# Antibody Fv substitutions against a Streptosporangiales DUF317 protein

The target was a DUF317 domain-containing protein from Streptosporangiales.

Target sequence: MASGFTGERRVHLEALAELLPAYGLVSRMVGAEDPVLWVWHPRTARQTIVFATPSNDGWQLLWSPGGQGAANDLERAAIALRRTLAVDEPDHSDNPDNSDHPDHPDHPGRSG

Starting Fv, with each chain numbered sequentially: VH: EVQLQQFGAELVKPGASVKISCKASGYTFEGFQMDWVKQSHGKSLEWIGDIFPHRGYKVYNQKFKGKATLTVDKSSSTAYMELRSLTSEDTAIYYCARMAGGGADHWGQGTSVTVSS VL: DIVMTQSPSSLSVSAGEKVTMSCKSSQSLFLKSQGVNFLAWYQQKPGQPPKLLISGASNRASGVPDRFTGSGSGTDFTLTISSVQAEDLAVYYCQNIASDPLTFGAGTKLELK

In silico complex, binder last:
């Protein structure tokens, strides 16, 4: 799973990184053998990690919360990242939400 | 509002291990990396590594691979660092710090680890 | 590893004076694709953890007084305190944020006399 995909994973993440400044986002490659892209919004201070993974439909870009984009459409991925990181939302940790997380039996997780 | 709680001191014997905790509050724990920093007596700061709580992704300074192990417990918003095979060279203050994109914007008070026979 | 070199190692100045300290990196911290210098400055007062002063080489962190100014680019960076106050007694550290490991300089100790 590692060396052959590492080079391709890096290429996709670097291509995203080159595009992100046009969307007001800053990023940095992290990790040498298992690279990820650290992305943050300098104004809101929100940040996430973008993970690149192969799939049946080509390479996908994944981030929290619930973000996904295709590596062959980096502009849509950048727009989605900006939406994720530009939002100045109230802190969800004030809500007692953990009784419903997916590790609990017979209780479906809640997406935010 | 943002707080990183560390306990103040650990006295341990050479060869032992110690596990240091850093409990976060006042922000979304999974939204920021947690960095660990060593400060030996009267010395500069050394970056040990960081952990991305969302997926548990870790990056270590090569100097600390095999010495430090970083973990998180997302349900309690707590980051941990375990130091193994302690020697006198490990005597230091160990900080946790919340890393934002531009730098570590909040720090714990530090845990003083003293390795003494 | 990027080596961060701070100078001088210590300074002794009177309150109200202007202070300038240097941080030099062994590699450029300016990432052209990002348009950002990945350099942070911290203040560590005696008995306290470090506190972020400056991010991106020149952006003051929230709550940091205007007397603190970060400048420079690439490999040469400067922290300036325009009129030193008694509460500024501290060690000042710079940190490479550009690439792992995220190395610190050895610090500049500011003493008031």
């Amino acid at each position: 799973m590692a060396s052959g995909f590492t080079g391709e994973r890096r290429v996709h993440l670097e291509a995203l990184a080159e595009l992100l400044p046009a969307y007001g986002l800053v990023s940095r490659m992290v990790g040498a053998e298992d690279p990820v892209l650290w992305v943050w919004h300098p104004r809101t201070a929100r940040q996430t990690i973008v993970f690149a993974t192969p799939s049946n439909d080509g390479w996908q870009l994944l981030w929290s919360p619930g973000g996904q984009g295709a590596a062959n459409d980096l502009e849509r991925a950048a727009i989605a990242l900006r939406r994720t990181l530009a939002v100045d939302e109230p802190d969800h940790s004030d809500n007692p939400d953990n009784s419903d997380h997916p590790d609990h039996p017979d209780h479906p997780g809640r997406s935010g | 509002e943002v707080q990183l709680q560390q306990f103040g001191a650990e006295l341990v014997k050479p060869g032992a291990s110690v596990k240091i905790s850093c409990k976060a509050s006042g922000y979304t724990f999974e939204g920021f990396q947690m960095d660990w920093v060593k400060q030996s007596h009267g010395k500069s700061l050394e970056w040990i590594g960081d952990i991305f709580p969302h997926r548990g992704y870790k990056v270590y300074n090569q100097k600390f691979k095999g010495k430090a192990t970083l973990t998180v417990d997302k349900s309690s918003s707590t980051a941990y660092m375990e130091l193994r095979s302690l020697t006198s060279e490990d005597t230091a203050i160990y900080y946790c710090a919340r890393m934002a994109g531009g730098g570590a914007d909040h720090w714990g008070q530090g845990t003083s680890v003293t390795v003494s026979s | 590893d990027i080596v961060m070199t701070q100078s001088p190692s210590s300074l002794s100045v009177s309150a109200g004076e202007k202070v300038t300290m240097s941080c030099k990196s062994s590699q450029s911290l300016f990432l052209k694709s990002q348009g950002v210098n990945f350099l942070a400055w911290y203040q560590q007062k005696p008995g306290q953890p470090p506190k972020l002063l400056i991010s991106g080489a020149s952006n003051r962190a929230s709550g940091v007084p205007d007397r603190f100014t970060g400048s420079g680019s690439g490999t040469d960076f400067t922290l300036t305190i325009s009129s030193v106050q008694a509460e500024d007694l501290a060690v000042y550290y710079c940190q490479n944020i550009a690439s792992d490991p995220l190395t610190f300089g050895a610090g500049t100790k500011l003493e008031l006399k």

All structures and effects described here are predictions from a structural model and have not been verified by experiment.

## Round 1

Heavy phenylalanine 52 to valine, together with light glutamine 34 to leucine, greatly decreased predicted affinity. Heavy Phe52 in CDR-H2 had packed against target Ile49, while light Gln34 in CDR-L1 had hydrogen-bonded to the target backbone at Ala17 and Ser27 and to the Ser27 side chain. Valine has less reach than phenylalanine, and leucine has no polar group, so either could have contributed. The variant could not be placed reliably on the target, and the starting design remained the running best.

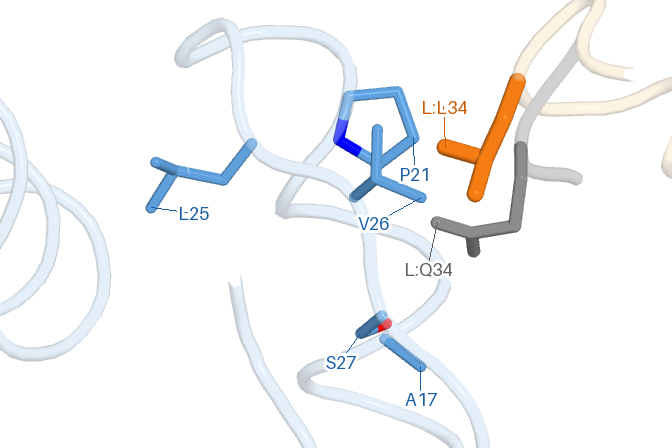
Light glutamine 34 to leucine, laid onto the earlier pose near target Ala17, Val26 and Ser27, with the old side chain gray, the new one orange and target residues blue. In every panel, a dashed line is a polar contact in that particular model; some don't hold up in repeat predictions, and the text doesn't count them.

## Round 2

Heavy glycine 31 to threonine and heavy phenylalanine 32 to tryptophan were jointly predicted to be harmless. In CDR-H1, Thr31 only grazed target Gln47, as glycine had. Trp32 kept the packing on Gln47 and extended it to target Ala45. The larger ring apparently fitted without adding much, and neither substitution was retained.

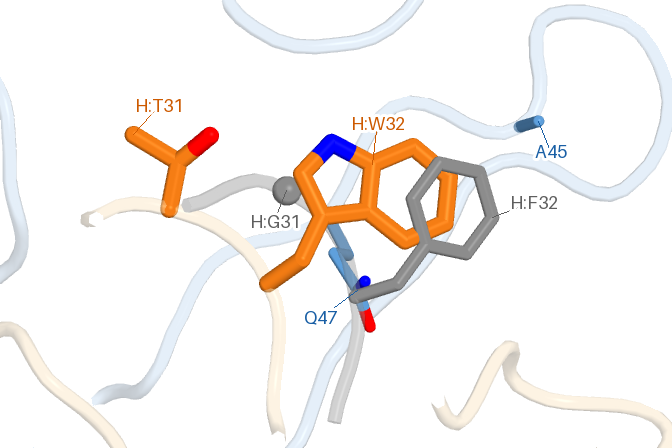
Heavy glycine 31 to threonine and phenylalanine 32 to tryptophan, with target Ala45 and Gln47.

## Round 3

Predicted affinity increased with heavy glutamine 33 to methionine. The glutamine had packed on target Trp38 and hydrogen-bonded to it and to Gln47. Methionine kept the Trp38 packing, reached target Ile49 and bonded to Gln47 through its backbone. A flexible, nonpolar side chain probably suited these hydrophobic neighbors better than an amide.

The pose also shifted: heavy Phe32 gained target Ala45, while heavy Tyr57 and light Val36 stopped packing on target Asp34 and Val26, respectively. This variant became the running best.

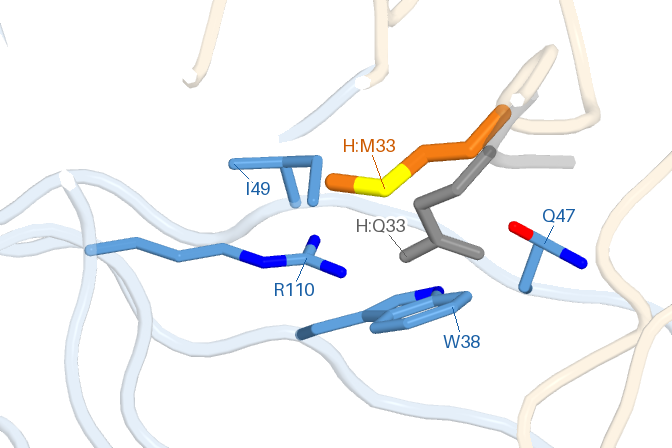
Heavy glutamine 33 to methionine, with target Trp38, Gln47 and Ile49.

## Round 4

Heavy arginine 55 to isoleucine, combined with heavy tyrosine 57 to phenylalanine, gave a large increase in predicted affinity. Ile55 packed on target Phe51, as arginine had, but without bringing a charge. Tyr57 had hydrogen-bonded to the backbone of target Asp34 and packed on Val36 and Phe51. In a shifted pose, Phe57 lacked that bond and lay against target Val30 and Val36.

Both substitutions made CDR-H2 less polar, which plausibly matched these nonpolar strand residues, although their contributions could not be separated. Both entered the running best.

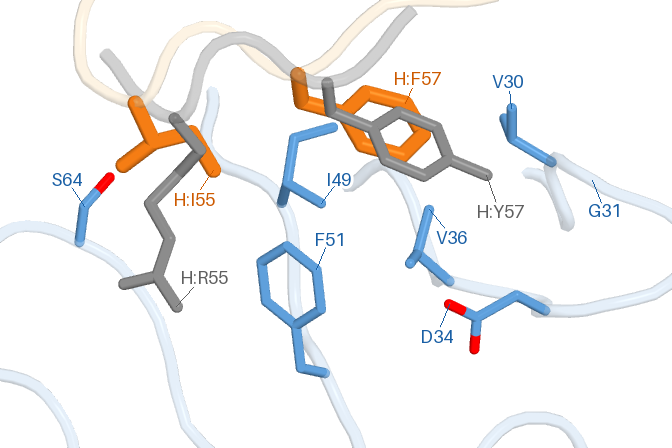
Heavy arginine 55 to isoleucine and tyrosine 57 to phenylalanine, with target Val30, Asp34, Val36 and Phe51.

## Round 5

Heavy phenylalanine 32 to leucine left predicted affinity essentially unchanged. The ring had packed on target Ala45, Gln47 and Glu89, whereas leucine kept only Gln47. A new backbone-to-backbone hydrogen bond between heavy Gly31 and target Gln47 may have offset the lost packing. The running best kept Phe32.

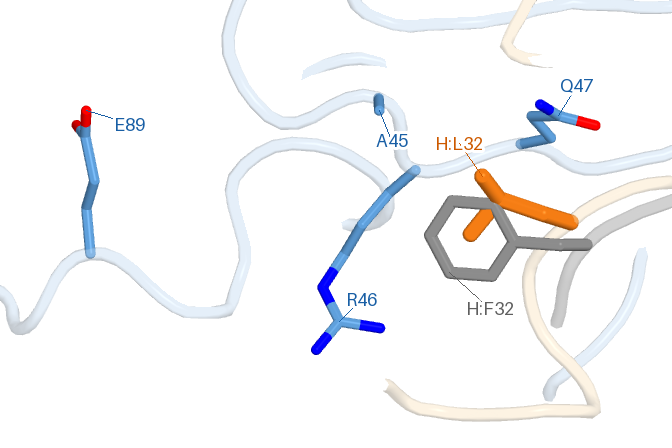
Heavy phenylalanine 32 to leucine, with target Ala45, Gln47 and Glu89.

## Round 6

Light aspartate 100 to valine was predicted to be harmful. This CDR-L3 aspartate had formed a salt bridge with target Arg28, which the uncharged valine scarcely reached. Light Phe38 also lost its packing on Arg28, suggesting that the salt bridge had helped hold the arginine against the ring. Asp100 was retained.

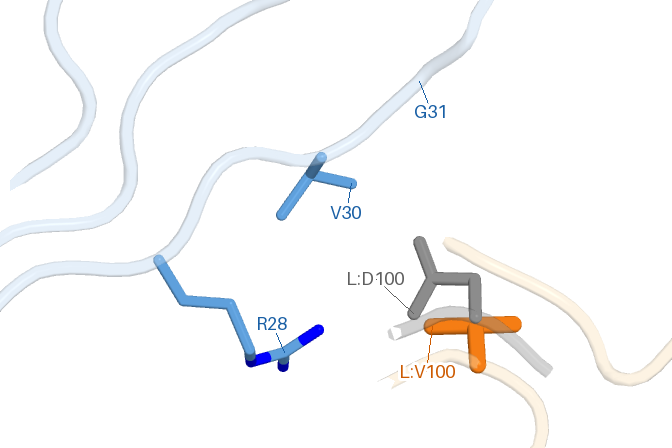
Light aspartate 100 to valine, with target Arg28 and Val30.

## Round 7

Light serine 99 to glutamate made no appreciable difference to predicted affinity. Both side chains lay at the fringe of target Arg28, and the glutamate formed no salt bridge. An opposite charge nearby seemed to offer little without direct pairing, and the running best was unchanged.

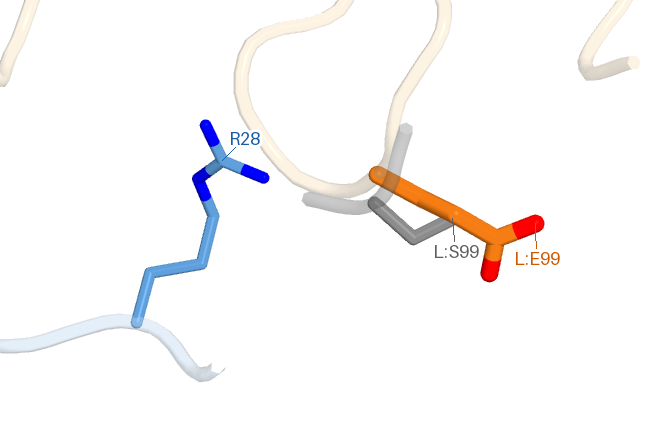
Light serine 99 to glutamate, with target Arg28.

## Round 8

Combining heavy phenylalanine 32 to leucine with light serine 99 to glutamate was predicted to be harmless. Each behaved as it had alone. Heavy Leu32 packed only on target Gln47, heavy Gly31 gained the backbone bond to that residue, and light Glu99 stayed marginal to target Arg28. The pair was not adopted in this round.

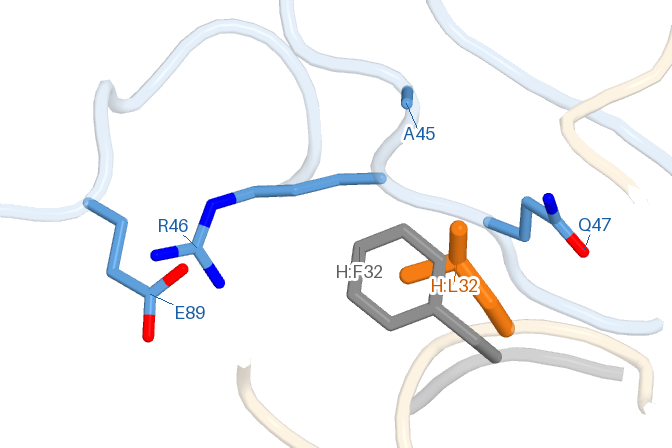
Heavy phenylalanine 32 to leucine, with target Ala45, Arg46, Gln47 and Glu89.

## Round 9

With light serine 33 to arginine, predicted affinity held steady. Serine had packed on Glu18 in a target helix, and arginine added Ala17 without forming a salt bridge. The neighboring light Gln34 gained packing on target Val26 but lost its hydrogen bonds to the Ala17 backbone and Ser27 side chain, along with its Ser27 packing. Gains and losses may have canceled, and light Ser33 stayed.

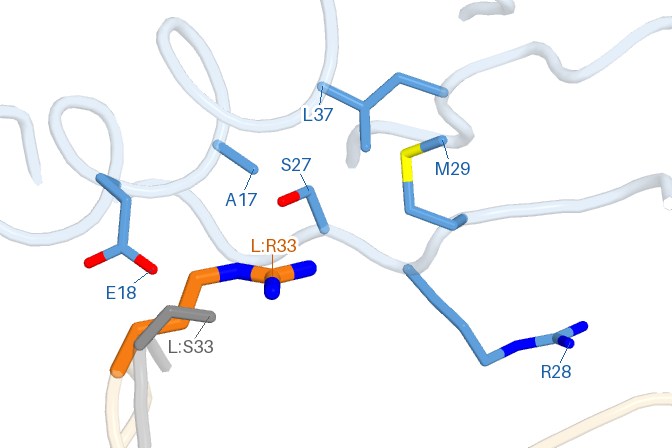
Light serine 33 to arginine, with target Ala17, Glu18 and Ser27.

## Round 10

Heavy glycine 31 to serine, methionine 33 to glutamine and histidine 54 to asparagine together decreased predicted affinity. Ser31 only brushed target Arg46 and Gln47. Gln33 kept the Trp38 packing and the backbone bond to Gln47, and also packed on Gln47. Asn54 preserved the hydrogen bond to target Ser64 but lost the histidine's packing on Ser64 and Pro65.

Reversing the helpful substitution of round 3 probably cost something, and losing the ring at heavy position 54 may have added to it. The variant was discarded.

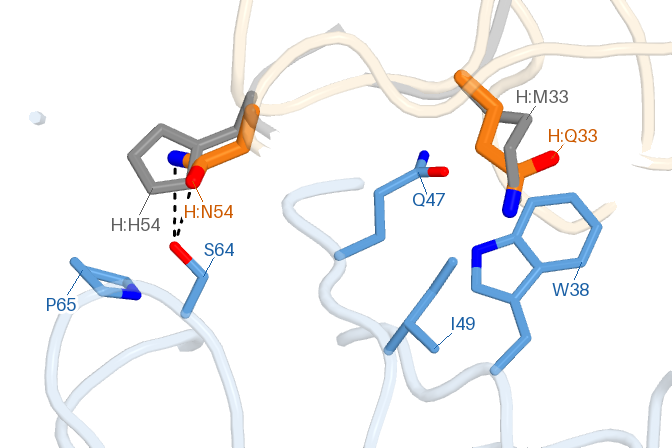
Heavy methionine 33 to glutamine and histidine 54 to asparagine, with target Trp38, Gln47, Ser64 and Pro65.

## Round 11

Heavy glycine 31 to serine, phenylalanine 32 to serine and glycine 101 to proline were predicted to be very harmful as a set. Both serines made only glancing contact with target Gln47, so the packing of Phe32 on Ala45, Gln47 and Glu89 was gone. In CDR-H3, Gly101 had lightly touched target Trp38, Trp40 and Gln47. Proline packed on Trp40, and the pose shifted.

Serine may have been too small at heavy position 32, where leucine and tryptophan had been tolerated, and proline may have constrained CDR-H3. None of the substitutions was kept.

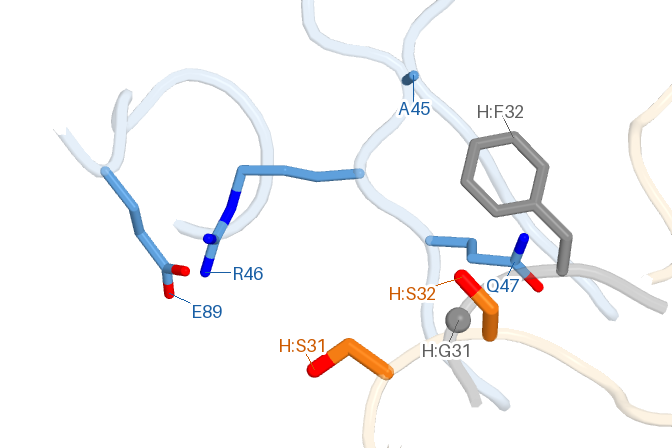
Heavy glycine 31 to serine and phenylalanine 32 to serine, with target Ala45, Arg46, Gln47 and Glu89.

## Round 12

A steep decrease in predicted affinity followed heavy glycine 31 to asparagine, phenylalanine 52 to tyrosine and phenylalanine 57 to aspartate. Gly31 had been peripheral, but Phe52 had packed along target Gln47, Thr48 and Ile49, and Phe57 on Val30 and Val36. No dependable pose emerged, so the new contacts were unknown. Placing a hydroxyl and a carboxylate against this largely nonpolar surface was a plausible cause. The running best stood.

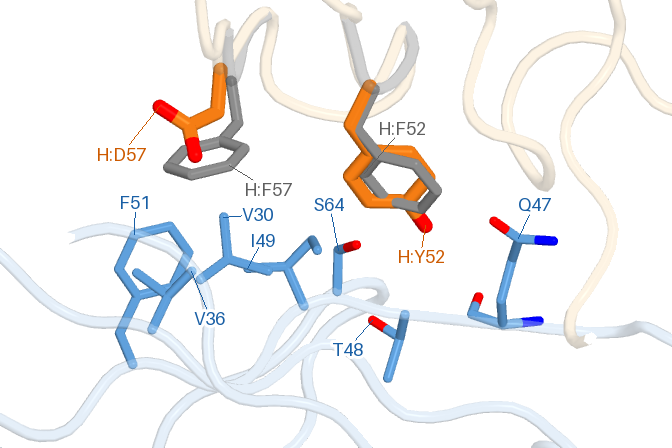
Heavy phenylalanine 52 to tyrosine and phenylalanine 57 to aspartate, laid onto the earlier pose near target Val30, Val36, Gln47 and Ile49.

## Round 13

Heavy phenylalanine 32 to histidine, heavy glycine 102 to isoleucine and light glutamine 34 to leucine sharply decreased predicted affinity. The model found no convincing placement for this variant. The substitutions made a packing residue more polar, added bulk where glycine had skimmed target Trp40, and removed the amide that bonded to target Ala17 and Ser27. Light Leu34 had also accompanied the uncertain pose in round 1, which made it suspect, but it was never tested alone. The set was dropped.

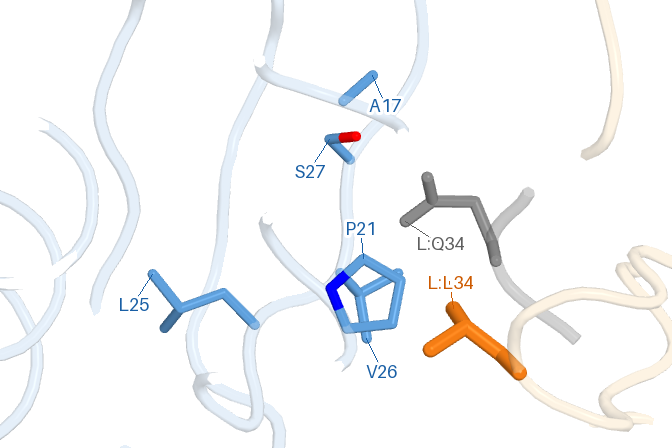
Light glutamine 34 to leucine, with target Ala17, Pro21, Val26 and Ser27.

## Round 14

Heavy phenylalanine 52 to valine, light serine 33 to valine and light leucine 102 to isoleucine were together predicted to be strongly harmful. Heavy Val52 kept target Ile49 but no longer covered Gln47 or Thr48, and heavy Met33 lost its backbone bond to Gln47. Light Val33 added target Pro21 to the Glu18 contact, light Gln34 gained target Val26, and light Ile102 lost leucine's faint contact with target Arg28.

The smaller side chain at heavy position 52, also present in round 1, was the likeliest cause, though it was not isolated. Nothing was carried forward.

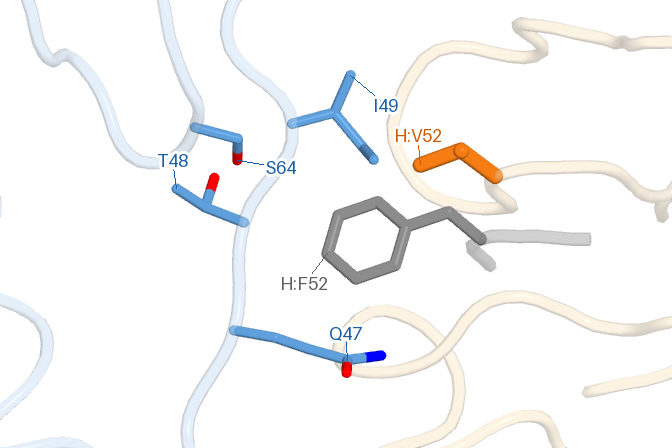
Heavy phenylalanine 52 to valine, with target Gln47, Thr48 and Ile49.

## Round 15

For heavy isoleucine 55 to tryptophan with heavy glycine 101 to asparagine, predicted affinity decreased greatly. Trp55 added target Ile49 and Trp63 to the Phe51 contact, Asn101 packed on target Ala45, and heavy Met33 gained target Ile49. These added contacts did not explain the decrease. The pose shifted, as in round 11, when heavy Gly101 was also replaced, so the extra bulk may have displaced a better overall fit. The running best kept both earlier residues.

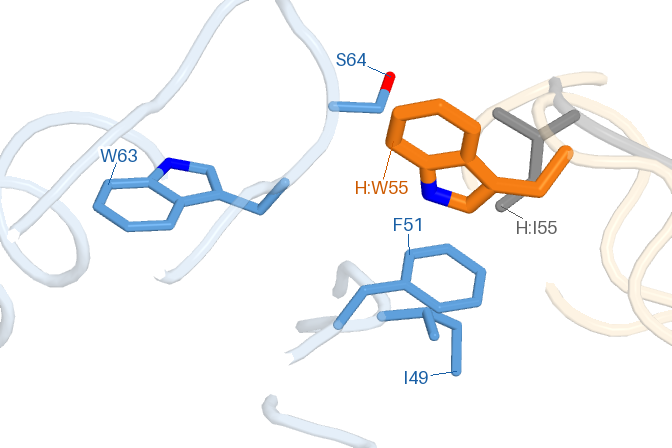
Heavy isoleucine 55 to tryptophan, with target Ile49, Phe51 and Trp63.

## Round 16

Light serine 33 to threonine and light alanine 98 to glycine had no clear effect on predicted affinity. Threonine packed on target Glu18 like serine, and glycine remained as marginal to target Arg28 as alanine. These conservative substitutions left the contacts intact and were not retained.

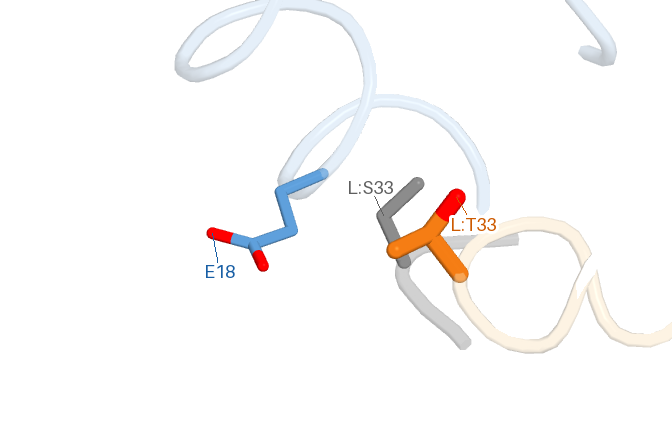
Light serine 33 to threonine, with target Glu18.

## Round 17

Heavy glycine 31 to histidine, heavy phenylalanine 32 to leucine and light serine 99 to glutamate were predicted to be helpful in combination. Whereas glycine had only grazed target Gln47, His31 packed on target Arg46 and Glu89, hydrogen-bonded to Glu89 and made a backbone-to-backbone bond with Gln47. Heavy Leu32 packed on target Ala45 and Gln47 but not Glu89, and light Glu99 stayed peripheral to target Arg28.

The latter two substitutions had been neutral together in round 8, so the gain could be attributed to His31 in this background. The backbone bond had already appeared in that round, which pointed to the imidazole's packing and its bond to Glu89 as the likely source. All three substitutions entered the running best.

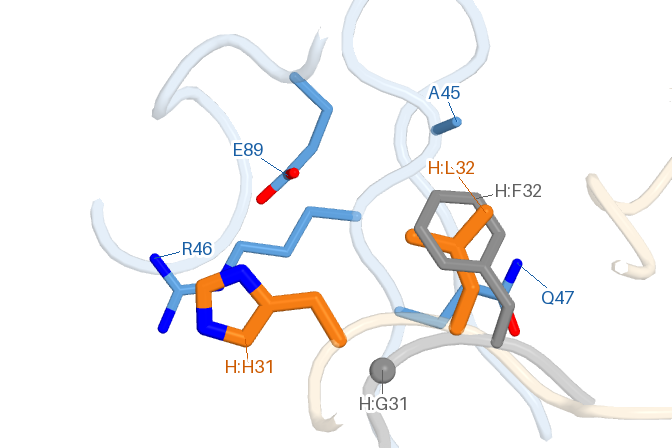
Heavy glycine 31 to histidine and phenylalanine 32 to leucine, with target Ala45, Arg46, Gln47 and Glu89.

## Final design and target preferences

The best design overall came from round 17: VH: EVQLQQFGAELVKPGASVKISCKASGYTFEHLMMDWVKQSHGKSLEWIGDIFPHIGFKVYNQKFKGKATLTVDKSSSTAYMELRSLTSEDTAIYYCARMAGGGADHWGQGTSVTVSS VL: DIVMTQSPSSLSVSAGEKVTMSCKSSQSLFLKSQGVNFLAWYQQKPGQPPKLLISGASNRASGVPDRFTGSGSGTDFTLTISSVQAEDLAVYYCQNIAEDPLTFGAGTKLELK

It differed from the start by heavy His31, Leu32, Met33, Ile55 and Phe57 and light Glu99. Its predicted affinity was much higher, and its interface was modeled with confidence.

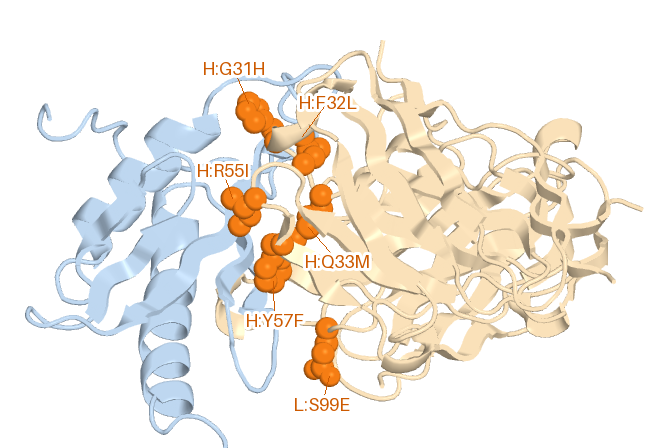
The whole final complex, with the target pale blue, the binder pale orange and the side chains that differ from the start as orange spheres.

The predictions favored nonpolar heavy-chain side chains across the target's strands: Met33 on Trp38, Phe52 along Gln47 to Ile49, Ile55 on Ile49 and Phe51, and Phe57 on Val30, Val36, Ile49 and Phe51. Heavy position 32 accepted leucine or a large aromatic residue.

Around that surface, they favored polar groups with direct partners. Heavy His31 bonded to target Glu89, heavy His54 to Ser64, light Gln34 to Ala17 and Ser27, and light Asp100 to Arg28. The backbones of heavy His31, Met33 and Met99 engaged target Gln47. Added charges at light positions 33 and 99 found no salt bridge and brought no predicted benefit.

The clearest substitution to avoid was one that removed the salt bridge at light Asp100. On evidence from combined substitutions only, the predictions also disfavored shrinking heavy Phe52, making heavy position 52 or 57 polar, placing serine at heavy 32 or tryptophan at heavy 55, replacing heavy Gly101 or Gly102, and putting leucine at light 34.